# Substitutions in a nanobody against a GIY-YIG domain protein

The target was a GIY-YIG domain-containing protein from the Patescibacteria group.

Target sequence: MYYVYIIKLSNNLLYTGRSDNLTRRMLEHNRGKVKATKNYRPIKLIYYEAFCVKLDTIRREKYLKTTQGKRMIKLMLKESIK

Starting nanobody, numbered sequentially along the chain: QVQLVESGGGLAQAGGSLRLSCAASGRPVSSLIIAWFRQPPGKEREFVAAGNFGGGDTYYADSVKGRFTISRDNAKNTVYLQMNSLKPEDTAVYYCAATLWIGATEPEEFDYWGQGTQVTVSS

Computed backbone of the complex, before any changes:
């Protein structure tokens, strides 16, 4: 399975990423192994989607990083991103 | 809801300075990515500078690097753009924009926008 995910950072900012191993990726974030998020630890996983095919996951991540995708996330995860 | 209000625009001479302000409400600036964009006459909106004020970096377009500085005042919930060594090509409407996502630099990645403030630099 391939995952696209959203994490909430220690300062309540958000990060969207991809992984084929979600548990390992969350540990990498919290251990400071991910440059983009190392200064905002601890992180909290607030949402993920799973796909059987990697290319579908890549396309989904790209969409979620657009204005339209972010608007969808803000409506869907209204309480989570407070 | 996040609301952004720009101020500090106006007329400047080449080589002069201006400081723009972006007052935010609804969320602390420490929990926002705040960027300045500008739209020159007849052109598309372009990135100027961004700040990740939760302990992250500041980023600048190459055309303004070394001349412009982004900063913040958490007590006033306000972000500033200090513009030094102004050039006529800096003439534009300047917009303050915000998002919740780190790493944003393109206009389509920002969810909240101010109304803009005009900066005019005469030769």
């Amino acid at each position: 399975m391939y995952y696209v995910y959203i994490i909430k950072l220690s300062n309540n900012l958000l990060y969207t990423g991809r992984s084929d191993n979600l548990t390992r990726r969350m540990l990498e974030h919290n251990r400071g192994k991910v440059k983009a998020t190392k200064n905002y630890r601890p992180i909290k996983l607030i949402y993920y989607e799973a796909f059987c095919v990697k290319l579908d996951t890549i396309r989904r991540e790209k969409y979620l990083k657009t204005t339209q995708g972010k608007r969808m996330i803000k409506l869907m995860l209204k309480e989570s991103i407070k | 809801q996040v609301q952004l209000v720009e101020s500090g625009g106006g007329l400047a001479q080449a080589g002069g300075s201006l400081r723009l302000s972006c007052a935010a409400s609804g969320r602390p600036v420490s929990s926002l990515i705040i960027a300045w964009f500008r739209q020159p006459p007849g052109k598309e909106r372009e990135f100027v500078a961004a700040g990740n004020f939760g302990g992250g970096d500041t980023y600048y377009a190459d055309s303004v690097k070394g001349r412009f500085t982004i900063s913040r005042d958490n007590a006033k919930n306000t972000v500033y753009l200090q513009m030094n060594s102004l050039k006529p090509e800096d003439t534009a409407v300047y917009y303050c924009a915000a998002t919740l996502w780190i790493g944003a630099t393109e206009p389509e990645e920002f969810d909240y926008w101010g109304q803009g403030t005009q900066v005019t630099v005469s030769s």

All structures and effects described here were computed, and none comes from a binding measurement.

## The CDR3 flank and the N11 loop

The first candidate carried F110W in the binder's CDR3, where the phenylalanine only grazed target T67. Computed binding stayed about level. W110 made a hydrogen bond to T67, but through its backbone, so the larger ring appeared to contribute little. The starting design remained the running best.

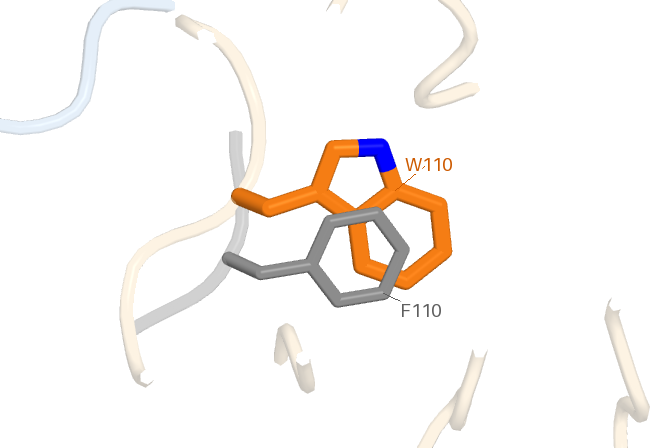
Close-up of F110W, with no target residue near enough to draw; in the close-ups the old side chain is gray, the new one orange and target residues blue. Only one of the repeated predictions is pictured each time, with dashes for its possible hydrogen bonds; the text follows the consensus of the predictions, so the two can differ.

S31T added a methyl group to a CDR1 serine that hydrogen-bonded to the backbone of N11, in a target loop. Computed binding went down sharply, and the substitution was dropped. No reliable bound arrangement emerged, so there were no new contacts to inspect. A branched side chain may have fitted poorly so close to the target's main chain.

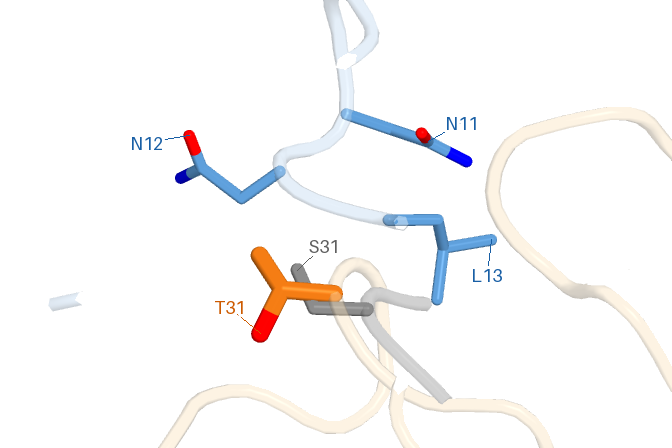
S31T shown with target residues N11, N12 and L13.

Back in CDR3, E108H replaced a glutamate whose backbone hydrogen-bonded to target T67. The substitution was predicted to be tolerated, with no clear gain, and was not kept. H108 preserved the same bonding, and binder D111 came to rest against target K70. Since position 108 held the target through its main chain, the side chain probably mattered little.

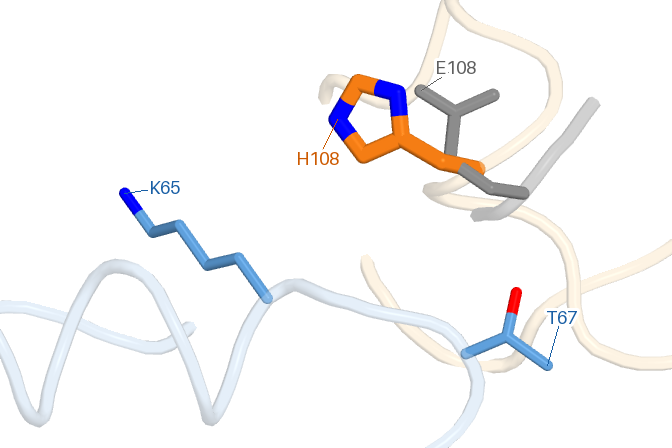
E108H beside target residues K65 and T67.

Y59R exchanged a CDR2 tyrosine that had no persistent contact with the target. The predicted effect was positive, and this candidate became the running best. R59 made no lasting contact either. Binder D111 gained packing against target K70, but that had also happened with E108H without benefit, so the contacts did not explain the improvement.

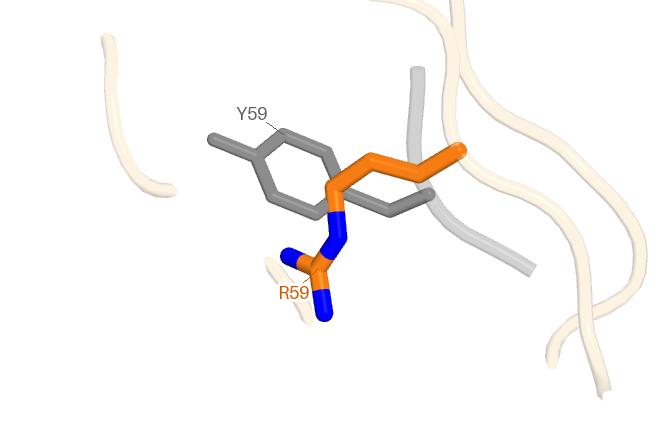
Close-up of Y59R, with no target residue within drawing range.

## W101 and the rim around N11 and Y40

On the R59 background, W101H changed a CDR3 tryptophan that packed against target strand residues L14 and Y15 and helical residues K70, I73 and K74, while hydrogen-bonding to T16. It was predicted to be severely damaging and was discarded. The complex could no longer be modelled with confidence. Histidine can still form hydrogen bonds, but its smaller, more polar ring probably could not span strand and helix as the indole had.

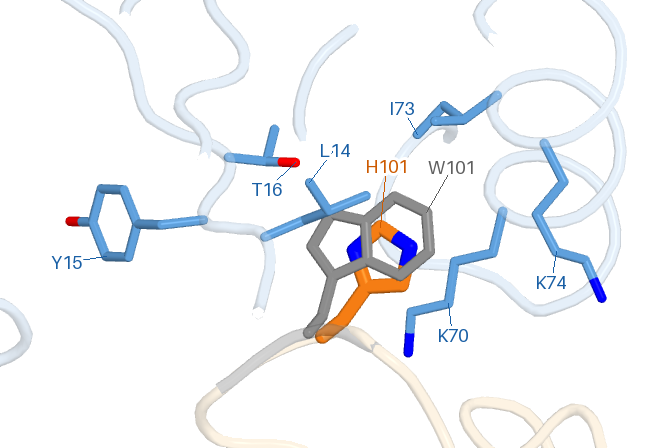
W101H among target residues L14, Y15, T16, K70, I73 and K74.

G55N gave a side chain to a CDR2 glycine that only brushed target Y40. The predicted effect was neutral, and the running best kept its glycine. N55 both packed against Y40 and hydrogen-bonded to it. The cost of taking a polar group out of water, or of restricting a flexible loop, may have offset these new contacts.

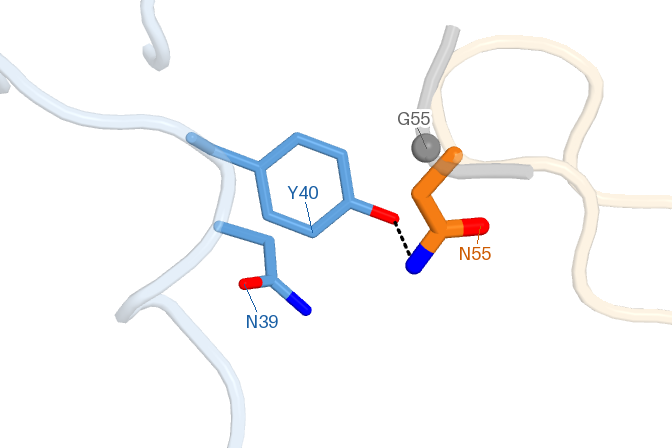
G55N next to target residues N39 and Y40.

S31T was then tried with R59 present, again replacing the serine bonded to the backbone of target N11. It was predicted to impair binding, plainly rather than drastically, and was set aside. This time a complex was available to inspect: T31 had lost the N11 bond and made only glancing contact with target L13. Binder R27 also lost its hydrogen bond to the backbone of target N12. Although threonine retains a hydroxyl, its extra methyl seemed to disturb the way CDR1 sat against the target.

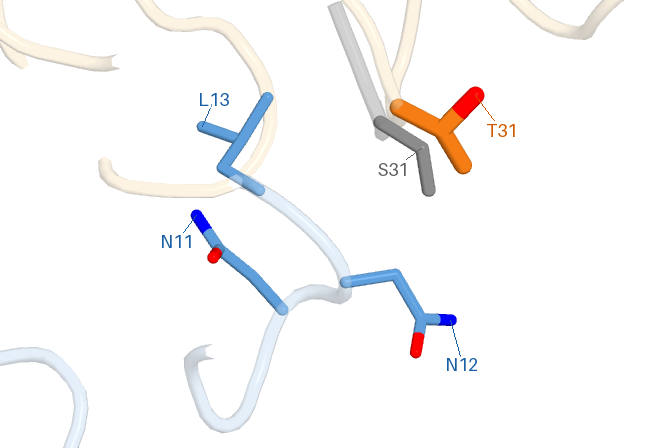
S31T on the R59 background, with target residues N11, N12 and L13.

N52Y placed an aromatic ring in CDR2, where the asparagine had packed against target Y40 and hydrogen-bonded to it. Computed binding went down by a large margin, so N52 stayed. Y52 still packed on Y40 and now bonded to it through the backbone, while the backbones of binder S30 and G55 gained bonds to target N11 and N39. In CDR3, however, W101 lost its packing on target Y15, D111 its packing on K70, and Y112 its hydrogen bond to K74. The bulky ring may have shifted the nanobody, trading central contacts for peripheral ones.

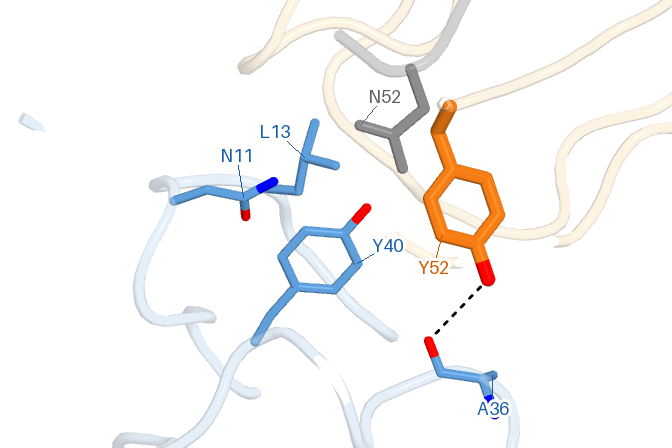
N52Y with target residues N11, L13, A36 and Y40.

In CDR1, S30N altered a serine in marginal contact with target N11. Computed binding hardly moved, and the substitution was not carried forward. N30 was just as loosely engaged, suggesting that this position, unlike its neighbor S31, did little at the interface.

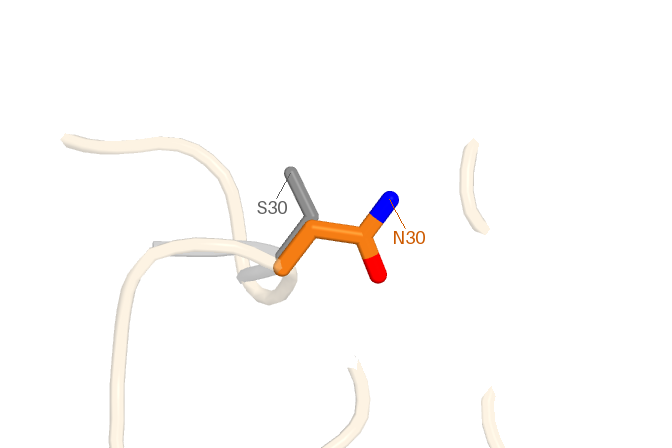
Close-up of S30N, with no target residue close enough to appear.

## The surface around L13

One candidate combined S31H, G55V and I102W. Binder S31 had bonded to the backbone of target N11, and G55 had skimmed Y40. I102, in CDR3, had packed against target L9, L13, Y15 and A36 and shared a main-chain hydrogen bond with L14. The predicted effect was strongly negative, and the set was rejected. No dependable model of the complex resulted. All three substitutions added bulk, so crowding was plausible, but the loss could not be assigned to any one of them.

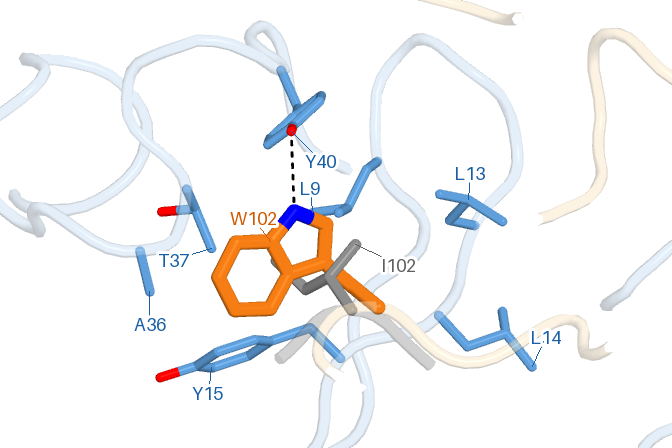
I102W amid target residues L9, L13, L14, Y15, A36, T37 and Y40.

I102V alone shortened the isoleucine that lay against target L9, L13, Y15 and A36. Computed binding went down, and the running best retained I102. Valine kept the main-chain bond to L14 and the packing on L13, but no longer reached L9, Y15 or A36. Removing a single carbon apparently left this hydrophobic pocket underfilled.

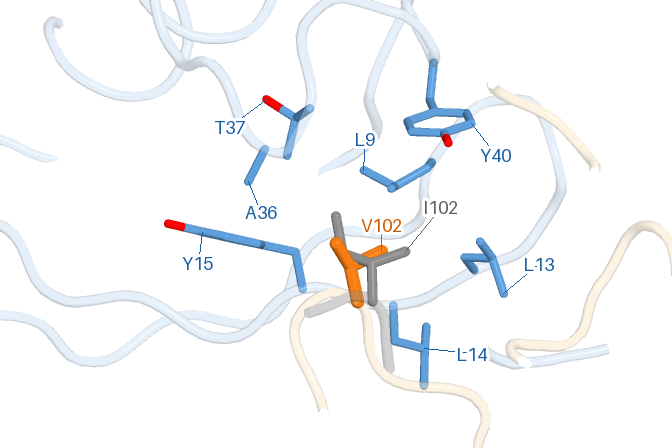
I102V with target residues L9, L13, L14, Y15, A36, T37 and Y40.

I33L moved the branch point of a CDR1 side chain that packed on target L13. It was predicted to be tolerated without advantage and was not adopted. L33 only grazed L13, and binder Y112 lost its packing against target K74. Neither of these packing contacts therefore seemed essential.

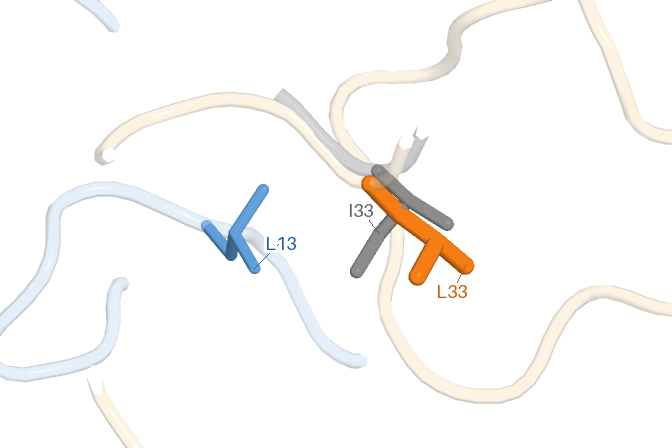
I33L facing target residue L13.

I33W, N52I and T99D were introduced together, one in each CDR. Binder I33 had packed on target L13, N52 had packed on and bonded to Y40, and T99 had lightly touched L13 and K70. The combination was predicted to improve binding, and all three substitutions joined R59 in the running best.

W33 made only slight contact with L13, whereas I52 packed on both L13 and Y40. D99 packed against target K70 and formed a salt bridge with it. Binder D111 traded its packing on K70 for packing and a salt bridge with target R71, and the backbone of G55 bonded to target N39. Binder L100 and Y112 lost their packing on L14 and K74, respectively. Better charge pairing with the basic helix was a reasonable explanation, although no substitution was isolated.

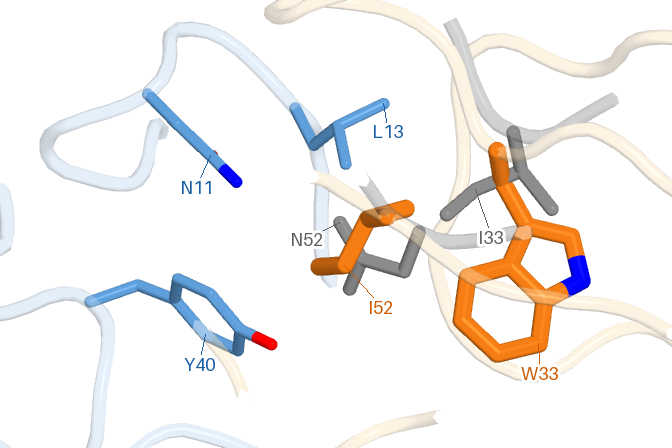
N52I and I33W with target residues N11, L13 and Y40.

## CDR3 and the basic helix

The next candidate carried L32A, L100I and W101M. In the running best, CDR1 residue L32 grazed target L13, while CDR3 residue L100 packed on K74 and shared a main-chain bond with L14. W101 still bonded to T16 and packed against L14, Y15, K70, I73 and K74. The set was predicted to be very damaging and was dropped.

A32 stayed at the fringe of L13, and I100 kept the main-chain bond while packing on target L14 and I81. M101 retained only the packing on L14 and K70. Binder D99 gained a salt bridge to K74, but the R27 bond to N12, the G55 bond to N39 and the D111 packing on R71 disappeared. Loss of the indole was a likely contributor, consistent with W101H, though the accompanying substitutions may have shared the blame.

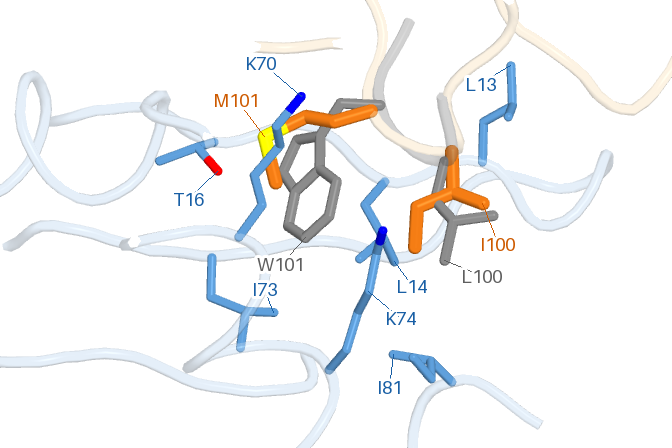
W101M and L100I with target residues L13, L14, T16, K70, I73, K74 and I81.

S31T, W33Y and D99T together replaced the serine bonded to target N11, the tryptophan skimming L13 and the aspartate paired with K70. The predicted effect was negative, leaving the running best unchanged. T31 again lost the N11 bond, and binder R27 again let go of N12. Y33 remained marginal, and T99 offered K70 a hydrogen bond in place of the salt bridge. Binder L100 regained packing on L14, but D111 lost its hold on R71. Because S31T had been unfavorable by itself, this result could not establish the value of D99.

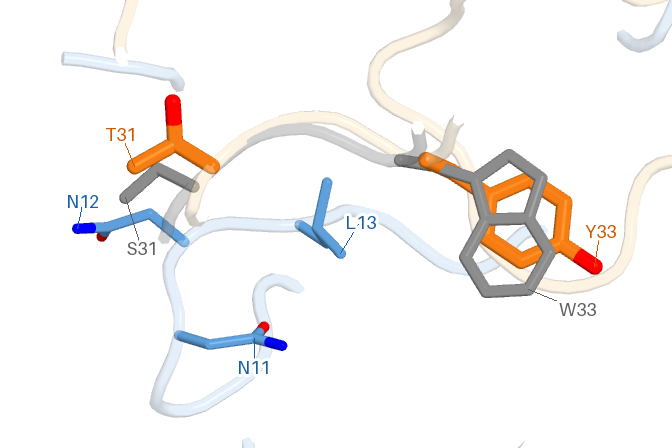
S31T and W33Y near target residues N11, N12 and L13.

A104G removed the methyl group from a CDR3 alanine with no stable target contact. Computed binding was essentially unchanged, and alanine was retained. G104 did not engage the target either, and any added flexibility had no evident effect.

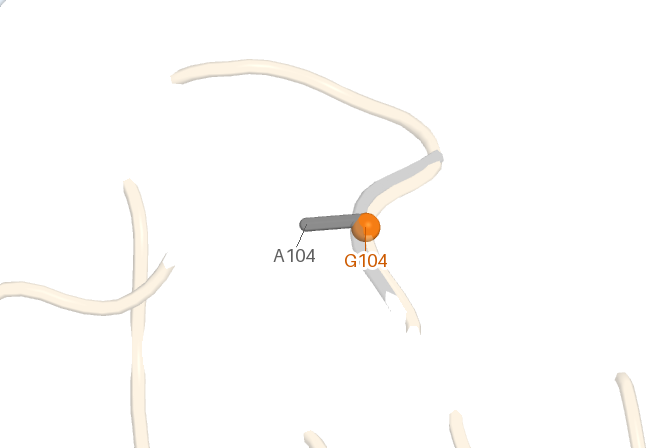
Close-up of A104G, with no target residue near enough to show.

Another candidate combined F53I, D99N and D111N. CDR2 residue F53 had no consistent target contact, D99 formed a salt bridge with target K70, and D111 packed on T67 and R71 while forming salt bridges with R71 and K74. The combination was predicted to impair binding and was not kept. I53 stayed out of contact, N99 packed on and hydrogen-bonded to K70, and N111 bonded only to the backbone of T67. The amides preserved shape but removed charge, suggesting that the salt bridges mattered, although the three effects were not separated.

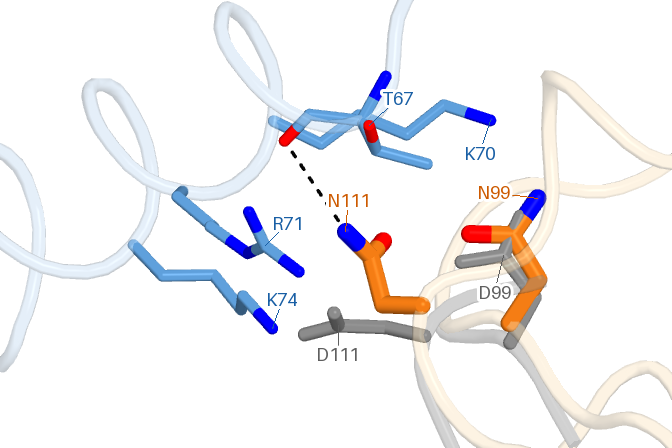
D111N and D99N opposite target residues T67, K70, R71 and K74.

## CDR2 against Y40

I52A trimmed the CDR2 isoleucine that packed on target L13 and Y40. It was predicted to be advantageous, and the candidate became the running best. A52 packed on Y40 alone, and the backbone of binder E108 lost a hydrogen bond to target T67. The contacts thus offered no direct explanation. Taken with N52Y, the result suggested that space here was limited and that a small residue let the nanobody settle more comfortably.

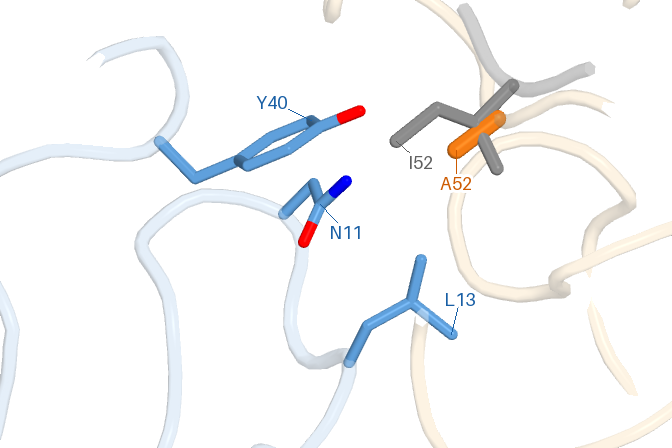
I52A with target residues N11, L13 and Y40.

## The whole interface

The best design overall was the I52A candidate, which differed from the start by I33W, N52A, Y59R and T99D. Its predicted binding was far better than that of the starting nanobody, and its interface was modelled with confidence.

Final sequence: QVQLVESGGGLAQAGGSLRLSCAASGRPVSSLWIAWFRQPPGKEREFVAAGAFGGGDTRYADSVKGRFTISRDNAKNTVYLQMNSLKPEDTAVYYCAADLWIGATEPEEFDYWGQGTQVTVSS

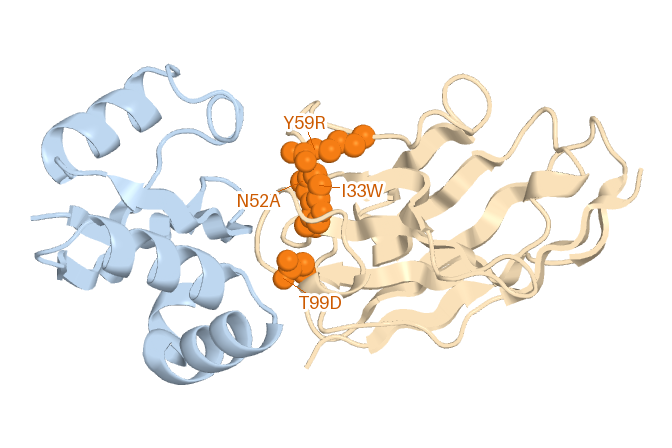
The final complex, with the target pale blue, the binder pale orange and the side chains that differ from the start as orange spheres.

The predictions favored a hydrophobic CDR3 core, with the backbones of binder L100 and I102 bonded to target L14. Position 101 was best served by tryptophan, spanning strand and helix and bonding to T16. Position 102 suited isoleucine, which in the final model reached target L9, L13, Y15, A36 and Y40. Beside this core, aspartates at binder positions 99 and 111 complemented target K70, R71 and K74, though that evidence came from combined substitutions. Binder Y112 also hydrogen-bonded to K74, and the backbone of E109 to K70.

At the rim, the predictions favored serine at binder position 31, which with R27 held the target backbone at N11 and N12. They also favored alanine at 52 against target Y40, which binder D57 packed on and hydrogen-bonded to as well. Arginine at 59 helped for reasons the contacts did not reveal, and positions 30, 33, 55, 104, 108 and 110 accepted the single substitutions tried. The changes to avoid, on these predictions, were threonine at 31, a bulky ring at 52, smaller side chains at 101 or 102 and, less certainly, loss of the negative charges facing the helix.